# Recognition of a bacterial phosphoserine phosphatase by a minibinder

The target was a bacterial phosphoserine phosphatase 1, or possibly one domain of it. Its binding site consisted largely of loops, mixing exposed hydrophobic side chains with acidic and basic ones.

Target sequence: MIFLLRHAESLWNREFSAWRVDPGLPDPPLTEVGRRQAAALAERLRRERPRRVLVSPYRRSIETGLVLAEVCGAELAVEPLLRERCAFSCDIGTPASELRRQYPGLALDGLPEVWWGGLVESDSSLERRCRELLRSLHRHEAGRVLVLVSHWGFVRALTGHRLDNAGMLCTDWQSLERGEWWSA

The starting binder had 63 residues and three helices: MLSKEERKELFLKNLEIQYKIIDERVETGQLTAEEGKKLKKDIVKAVEEYFLLNDDDFDFLDR

The two are predicted to dock like this:
């Protein structure tokens, strides 16, 4: 089984939801509501016994995944291919050197200082990145129970689904090859 | 729901916000001047690609 998530509510999501105006908050952390959403997801996923939780280098994804990995007893790893399609201030990343200071136990050694994508990731570029993720999963993770903590734009490009914060989709390794995802 | 024109205006406004944040990060030393310059160059390429070369409807802004 593979579980694909949109990260839990961040400060940016809360402010944007209220006014639909970009609040200018780069790489925001989770809200208290977001932390409760992550805890609820973790309880739902615990019985699935995930082997690994893969997160993007965005703080909102890392923080969601840290809750999941702790509750489920899973290994946490950073997968830059899961990053959002940049469009808003929240999609401006935190430089890798600062992420290493903020999360000293997290393996970030291969992450470039400026790792977030350009603001012009085209539809075709995003589709190629989705295919690259799938190839990487088949090569390195095949047959495992995985949790992927990603973002609205990436999930839409990969699956066609538009997820709310803390939204979840499921597939299995056989159905993944057919591009089939369903709600859990 | 935003119209196609409203999405284009939001895209441009988002770029202005990003310029400001990049400048602040260079000023505080979170980014080097070279890193800031590269990010701004990528933004210029974004504007050229989405307005001049691609007729996208910007529906990725429906987040």
């Amino acid at each position: 089984m593979i579980f694909l998530l949109r990260h839990a509510e961040s400060l940016w999501n809360r402010e944007f939801s209220a006014w639909r105006v970009d609040p200018g908050l780069p790489d925001p952390p989770l809200t208290e509501v977001g932390r409760r959403q992550a805890a609820a997801l973790a309880e739902r996923l615990r019985r699935e016994r995930p082997r690994r939780v893969l997160v993007s280098p965005y703080r909102r994804s890392i923080e969601t995944g840290l809750v999941l990995a702790e509750v489920c007893g899973a290994e946490l790893a950073v997968e830059p291919l899961l990053r959002e399609r940049c469009a808003f201030s929240c999609d401006i990343g935190t430089p890798a050197s600062e992420l290493r200071r903020q999360y000293p136990g997290l393996a970030l050694d291969g992450l470039p200082e400026v790792w977030w994508g350009g603001l012009v990731e085209s539809d075709s570029s995003l589709e190629r990145r989705c295919r690259e993720l799938l190839r990487s999963l088949h090569r390195h993770e095949a047959g495992r129970v995985l949790v992927l903590v990603s973002h609205w734009g990436f999930v839409r490009a990969l699956t066609g689904h538009r997820l709310d914060n803390a939204g979840m989709l499921c597939t299995d390794w056989q159905s993944l090859e057919r591009g089939e995802w369903w709600s859990a | 729901m935003l119209s196609k024109e409203e999405r284009k205006e939001l895209f441009l406004k988002n770029l202005e916000i990003q310029y400001k944040i990049i400048d602040e990060r260079v000023e505080t030393g979170q980014l080097t001047a070279e890193e800031g310059k590269k990010l701004k160059k990528d933004i210029v390429k974004a504007v050229e690609e989405y307005f001049l070369l691609n007729d996208d409807d910007f529906d990725f802004l429906d987040r």

All structures and binding outcomes described here were computed rather than measured. Each mutant was built on the running best, initially the starting binder.

## The C-terminal contact

The first mutant modeled was L39→V with R63→K, and it appeared to impair binding. Binder L39 had rested against target V114 and W116. The binder's terminal R63 had formed salt bridges with target E84 and D91, lain against F88 and W152, and hydrogen-bonded to the R85 backbone. The mutant could not be placed reliably. Lysine keeps the charge but lacks arginine's flat, hydrogen-bonding guanidinium group, a plausible cause, although the shorter valine may have contributed.

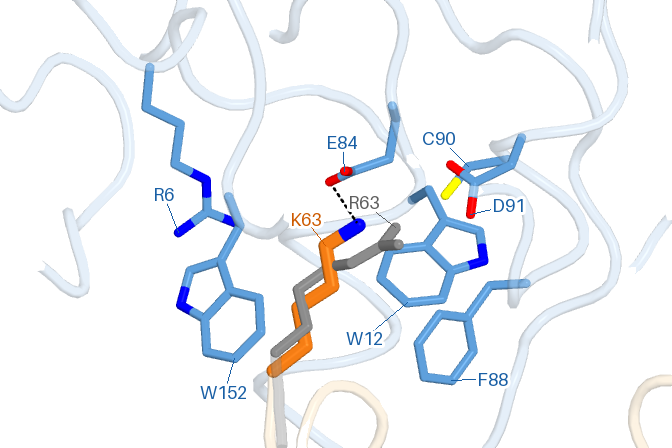
Binder mutation R63→K, with the old side chain gray, the new one orange, and target residues including E84, F88, D91 and W152 blue. These views use one predicted model apiece and draw its polar contacts as dashes; the text follows the consensus of the predictions, so the two can differ.

When Q30→L and R63→G were tested, the prediction came out behind the running best. Binder Q30 had only grazed target P95, whereas glycine removed the whole side chain that had paired with target E84 and D91. Again no dependable binding mode emerged, and the missing arginine seemed the likelier cause.

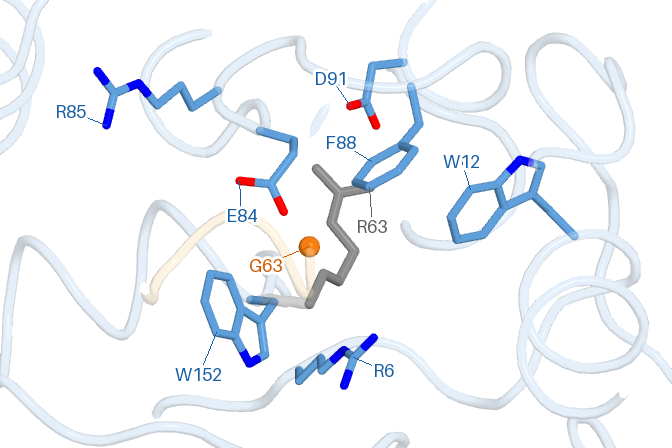
R63→G, with the mutant superimposed on the earlier pose, near target E84, R85, F88, D91 and W152.

## The helical faces

For the N14→Q, Y50→I mutant, predicted affinity stayed about level with the running best, and it was not kept. Binder Q14 lost asparagine's hydrogen bond to the target A87 backbone but retained F88 and reached D22. Binder I50 gave up tyrosine's packing against target V120 and its hydrogen bonds to R85 and the E121 backbone. These interactions were apparently dispensable or compensated.

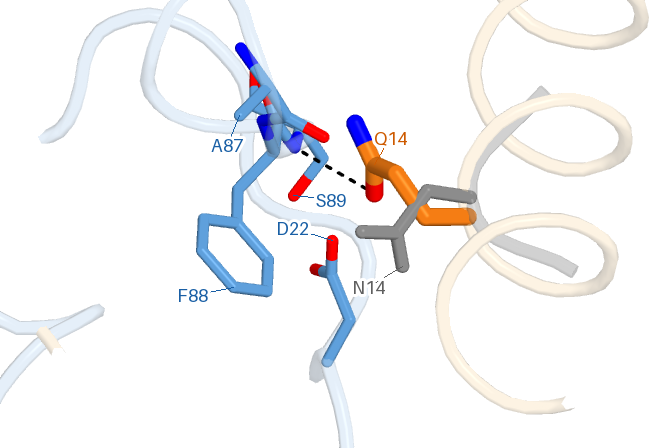
N14→Q beside target D22, A87, F88 and S89.

In silico, the affinity of the Q18→A, R25→V, I43→M, F60→I mutant improved greatly, making it the running best. The binder shifted on the target. Its A18 only brushed target I92 and L119, where glutamine had packed. Binder V25 exchanged arginine's hydrogen bond to the target G93 backbone for contact with P95 and E113, and position 43 moved from target L119 to G118. Binder I60 kept target A87, left R85 and reached F88 and W152.

Elsewhere, binder L10 met target D22, and binder N14 moved from target F88 to S89 and I92. Smaller side chains may have let the helices settle more favorably, but no single mutation could be credited.

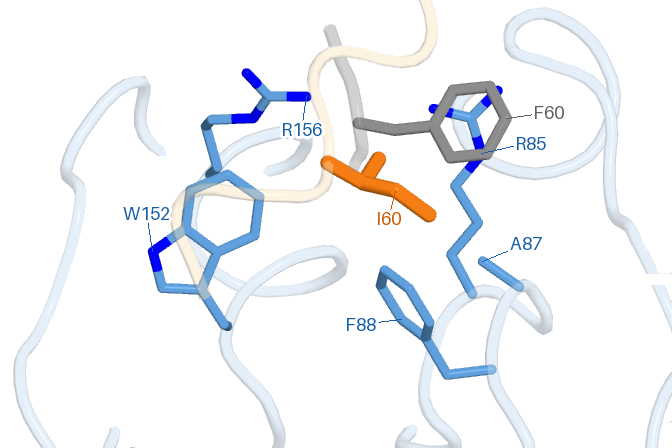
F60→I among target R85, A87, F88, W152 and R156.

Compared with the running best, the binder carrying N14→Y and A18→L showed a large loss of predicted affinity. Binder N14 had sat against target S89 and I92, with binder A18 just reaching target I92 and L119. The mutant had no trustworthy placement, suggesting that this face of helix 1 could not accommodate both larger side chains.

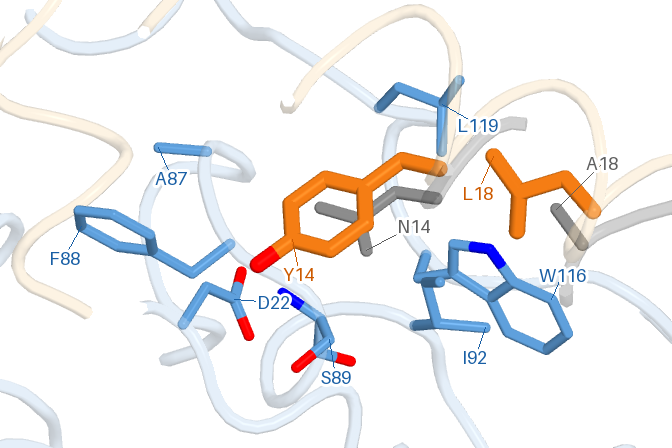
N14→Y and A18→L, with the mutant superimposed on the earlier pose, near target F88, S89, I92 and L119.

## The connecting loops and adjoining helices

Modeled next was L31→N with L61→I, which appeared to weaken binding. Binder L31 had leaned on target E113, which asparagine scarcely reached. Binder I61 preserved a backbone hydrogen bond to target R20 but lost leucine's contact with F88. Reduced packing at either position could account for the decline.

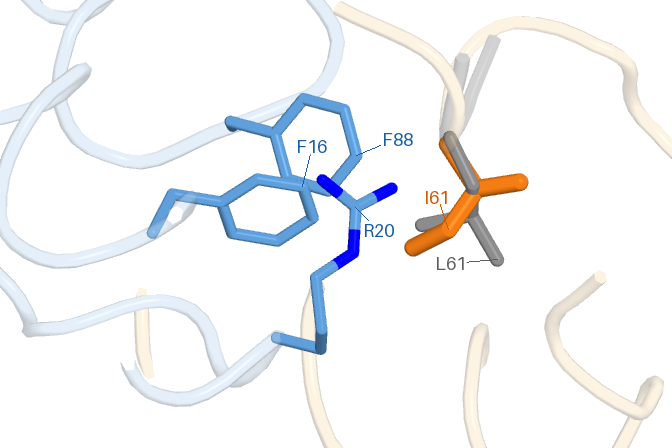
L61→I beside target F16, R20 and F88.

When V47→A and D57→N were tested, the prediction came out ahead, and both mutations joined the running best. Binder V47 had contacted target L119, whereas alanine only skimmed V120. Binder F11, A18 and M43 now closed around target L119, so the smaller residue may have let its neighbors pack better. Binder D57 had lacked a stable partner, and N57 lightly touched target R85 and D123. Removing a negative charge near that aspartate may also have helped.

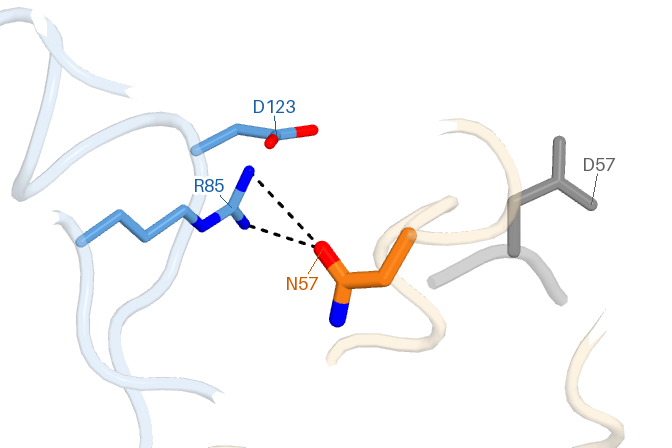
D57→N, with the old binder superimposed on the new pose, near target R85 and D123.

For the Q30→K, Y50→E, D56→Y, N57→L mutant, predicted affinity fell sharply. Binder K30 kept target E113 but lost S97. Binder E50 held target V120 and S122, adding a hydrogen bond to the latter's backbone, but lost E121. Binder Y56 traded a faint contact with target D123 for packing and a hydrogen bond at R85, while binder L57 found no lasting partner. Losses elsewhere may have outweighed the new bonds: binder A18 left target L119, binder L31 left target E113, and binder R63 lost its bond to the target R85 backbone.

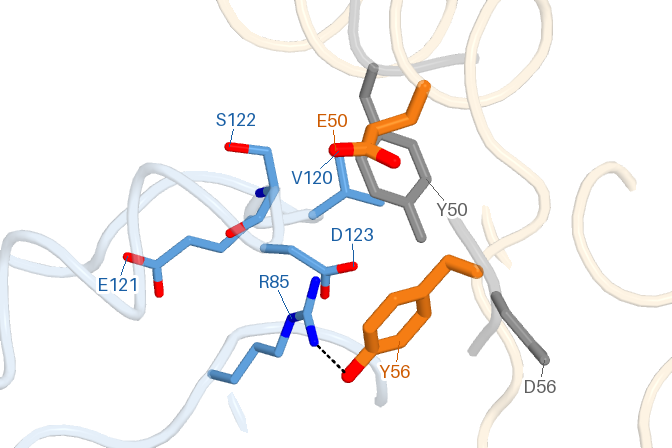
Y50→E and D56→Y near target R85, V120, E121, S122 and D123.

In silico, the affinity of the D42→L, D59→E mutant declined relative to the running best. Binder position 42 made no persistent contact in either form. Binder E59 retained aspartate's salt bridge with target R162, added one with R156 and touched W152, so the local contacts did not explain the result. The cost may have been indirect, since binder M43 moved from target L119 to W116 and binder R63 again lost the target R85 backbone.

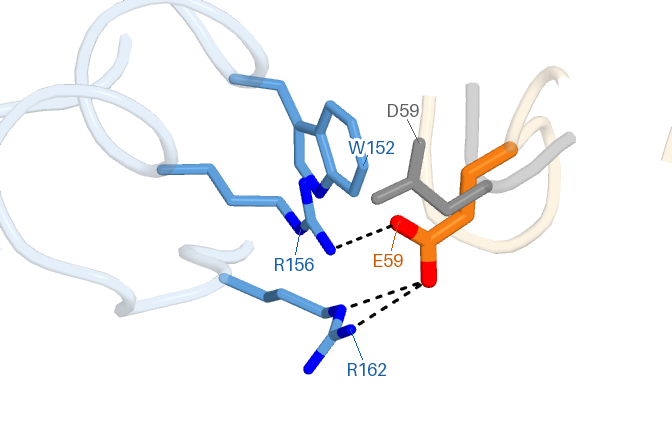
D59→E beside target W152, R156 and R162.

Compared with the running best, the binder carrying L31→R, A46→M, A47→Y and I60→L showed a large loss of computed affinity. It adopted a different pose. Binder positions 46 and 47, formerly alanines at the edge of target V120, now met target R85, A87 and F88. Binder R31 abandoned target E113, and binder L60 left target F88 for W152 and R162. Added bulk on helix 2 may have been incompatible with the earlier fit, though its effect was not isolated.

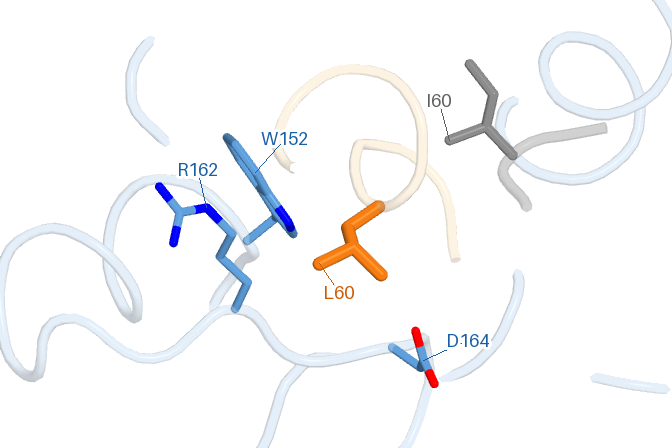
I60→L, with the old binder superimposed on the new pose, near target W152, R162 and D164.

The mutant modeled with L10→F, Y50→G, D55→Y and R63→F appeared to bind far more weakly. Binder F10 kept target D22 but exchanged F88 for V21. Binder G50 lost the target's V120–S122 stretch, and binder Y55 lost aspartate's hydrogen bond to the target D123 backbone. Binder F63 made only glancing contacts and could not pair with target E84 or D91. That agreed with the other arginine replacements, although all four mutations may have contributed.

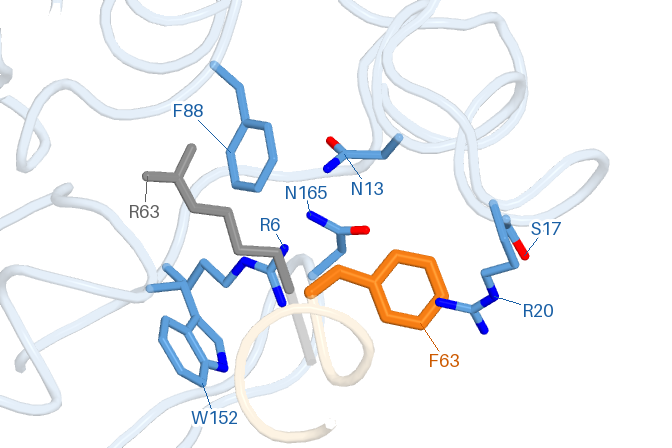
R63→F among target residues including R6, R20, F88 and W152.

## The surface around target P95

When V25→M and A46→E were tested, the prediction came out behind the running best. Binder M25 extended beyond valine's contact with target P95 to E113 and V114, while binder E46 remained peripheral. Binder I21 lost target P95, and binder Q30 exchanged its packing on target S97 and E113 for a hydrogen bond to S97. The longer methionine may have displaced its neighbors.

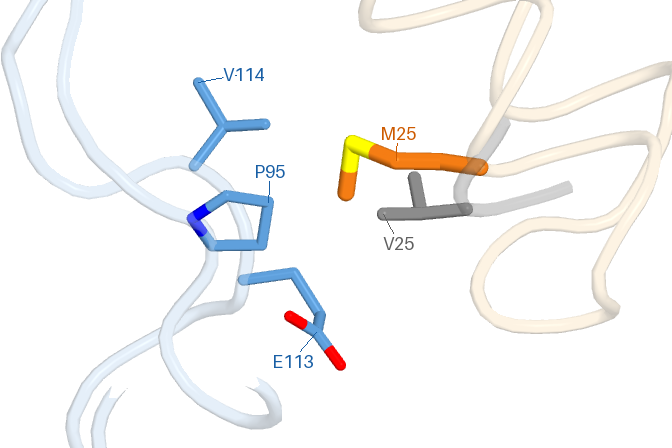
V25→M beside target P95, E113 and V114.

For the I21→V, Q30→E, A46→E, A47→G mutant, predicted affinity stayed roughly level, leaving the running best unchanged. Binder V21 kept target P95 and added W116. Binder E30 retained target S97 and E113 despite the latter's like charge. Binder E46 made fuller contact with target V120, which binder G47 grazed as alanine had. Tolerance of E46 here pointed toward M25 as the previous mutant's liability, though compensation remained possible.

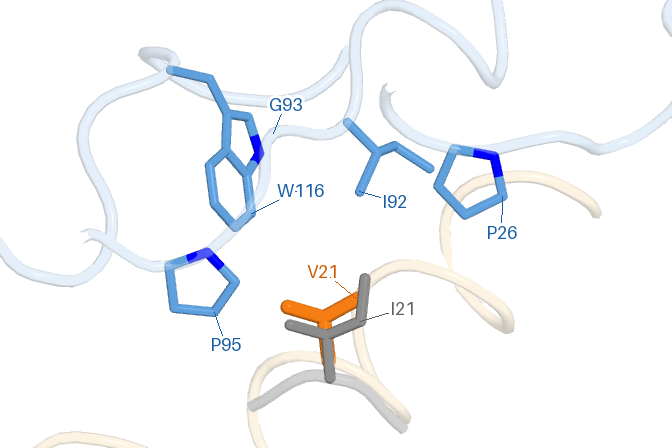
I21→V among target P26, I92, G93, P95 and W116.

## The surroundings of target F88

In silico, the affinity of the L31→E, D59→Y mutant declined steeply. Binder E31 still touched target E113, but now placed an acid against an acid. Binder Y59 gave up the salt bridge with target R162 and lay against A87 and F88, while binder I60 moved from target F88 to W152. Both poorer charge pairing and displaced packing were plausible causes.

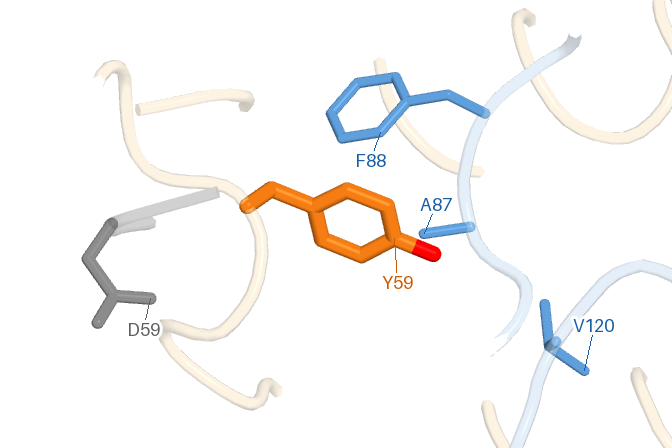
D59→Y, with the old binder superimposed on the new pose, near target A87, F88 and V120.

Compared with the running best, the binder carrying L10→M, L15→N, Q30→K and L61→V showed a large loss of predicted affinity. Binder M10 still met target D22 and F88, and binder V61 remained marginal, as leucine had become. Binder K30 lost target S97. Binder N15 set a polar amide where leucine had met target L119, and binder F11 and A18 both lost that residue. Erosion of this hydrophobic cluster offered a reasonable explanation.

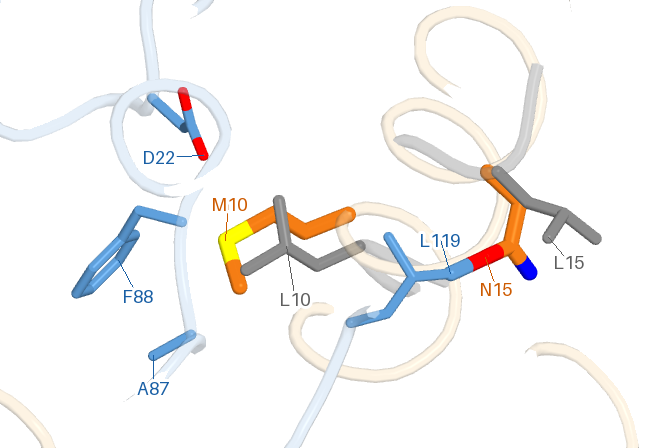
L10→M and L15→N near target D22, A87, F88 and L119.

## The interface as a whole

The best design carried Q18→A, R25→V, I43→M, V47→A, D57→N and F60→I. Its interface was modeled with confidence, and it was predicted to bind far better than the starting binder.

Final sequence: MLSKEERKELFLKNLEIAYKIIDEVVETGQLTAEEGKKLKKDMVKAAEEYFLLNDDNFDILDR

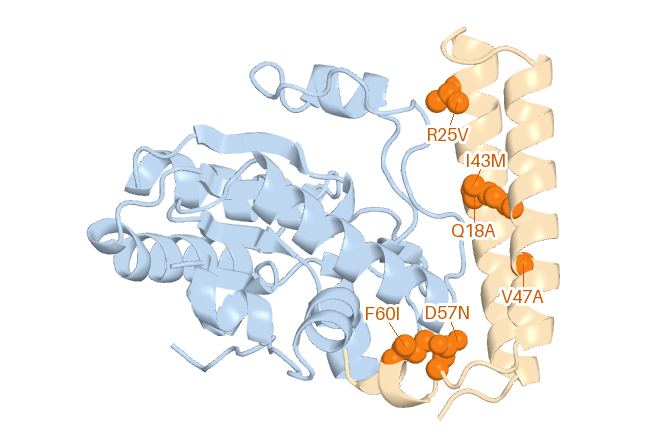
The final complex, with the target pale blue, the binder pale orange, and side chains differing from the start as orange spheres.

The predictions favored arginine at binder position 63, paired with target E84 and D91 beside F88 and W152, and aspartate at binder position 59, facing target R162. They also favored nonpolar packing: binder F11, L15, A18 and M43 around target L119, binder L10 and I60 on target F88, binder I21 and V25 on target P95, and binder L31 against target E113. Small residues suited binder positions 18 and 47, and neutral asparagine suited position 57.

Because mutations came in groups, these preferences remained inferences. On the binder, the predictions argued against replacing R63 or D59, making L15 or L31 polar, putting lysine at 30 or a β-branched residue at 61, and adding bulky side chains at 14, 18, 25 or 47. Extra hydrogen bonds or salt bridges brought no predicted benefit when established packing was lost alongside them.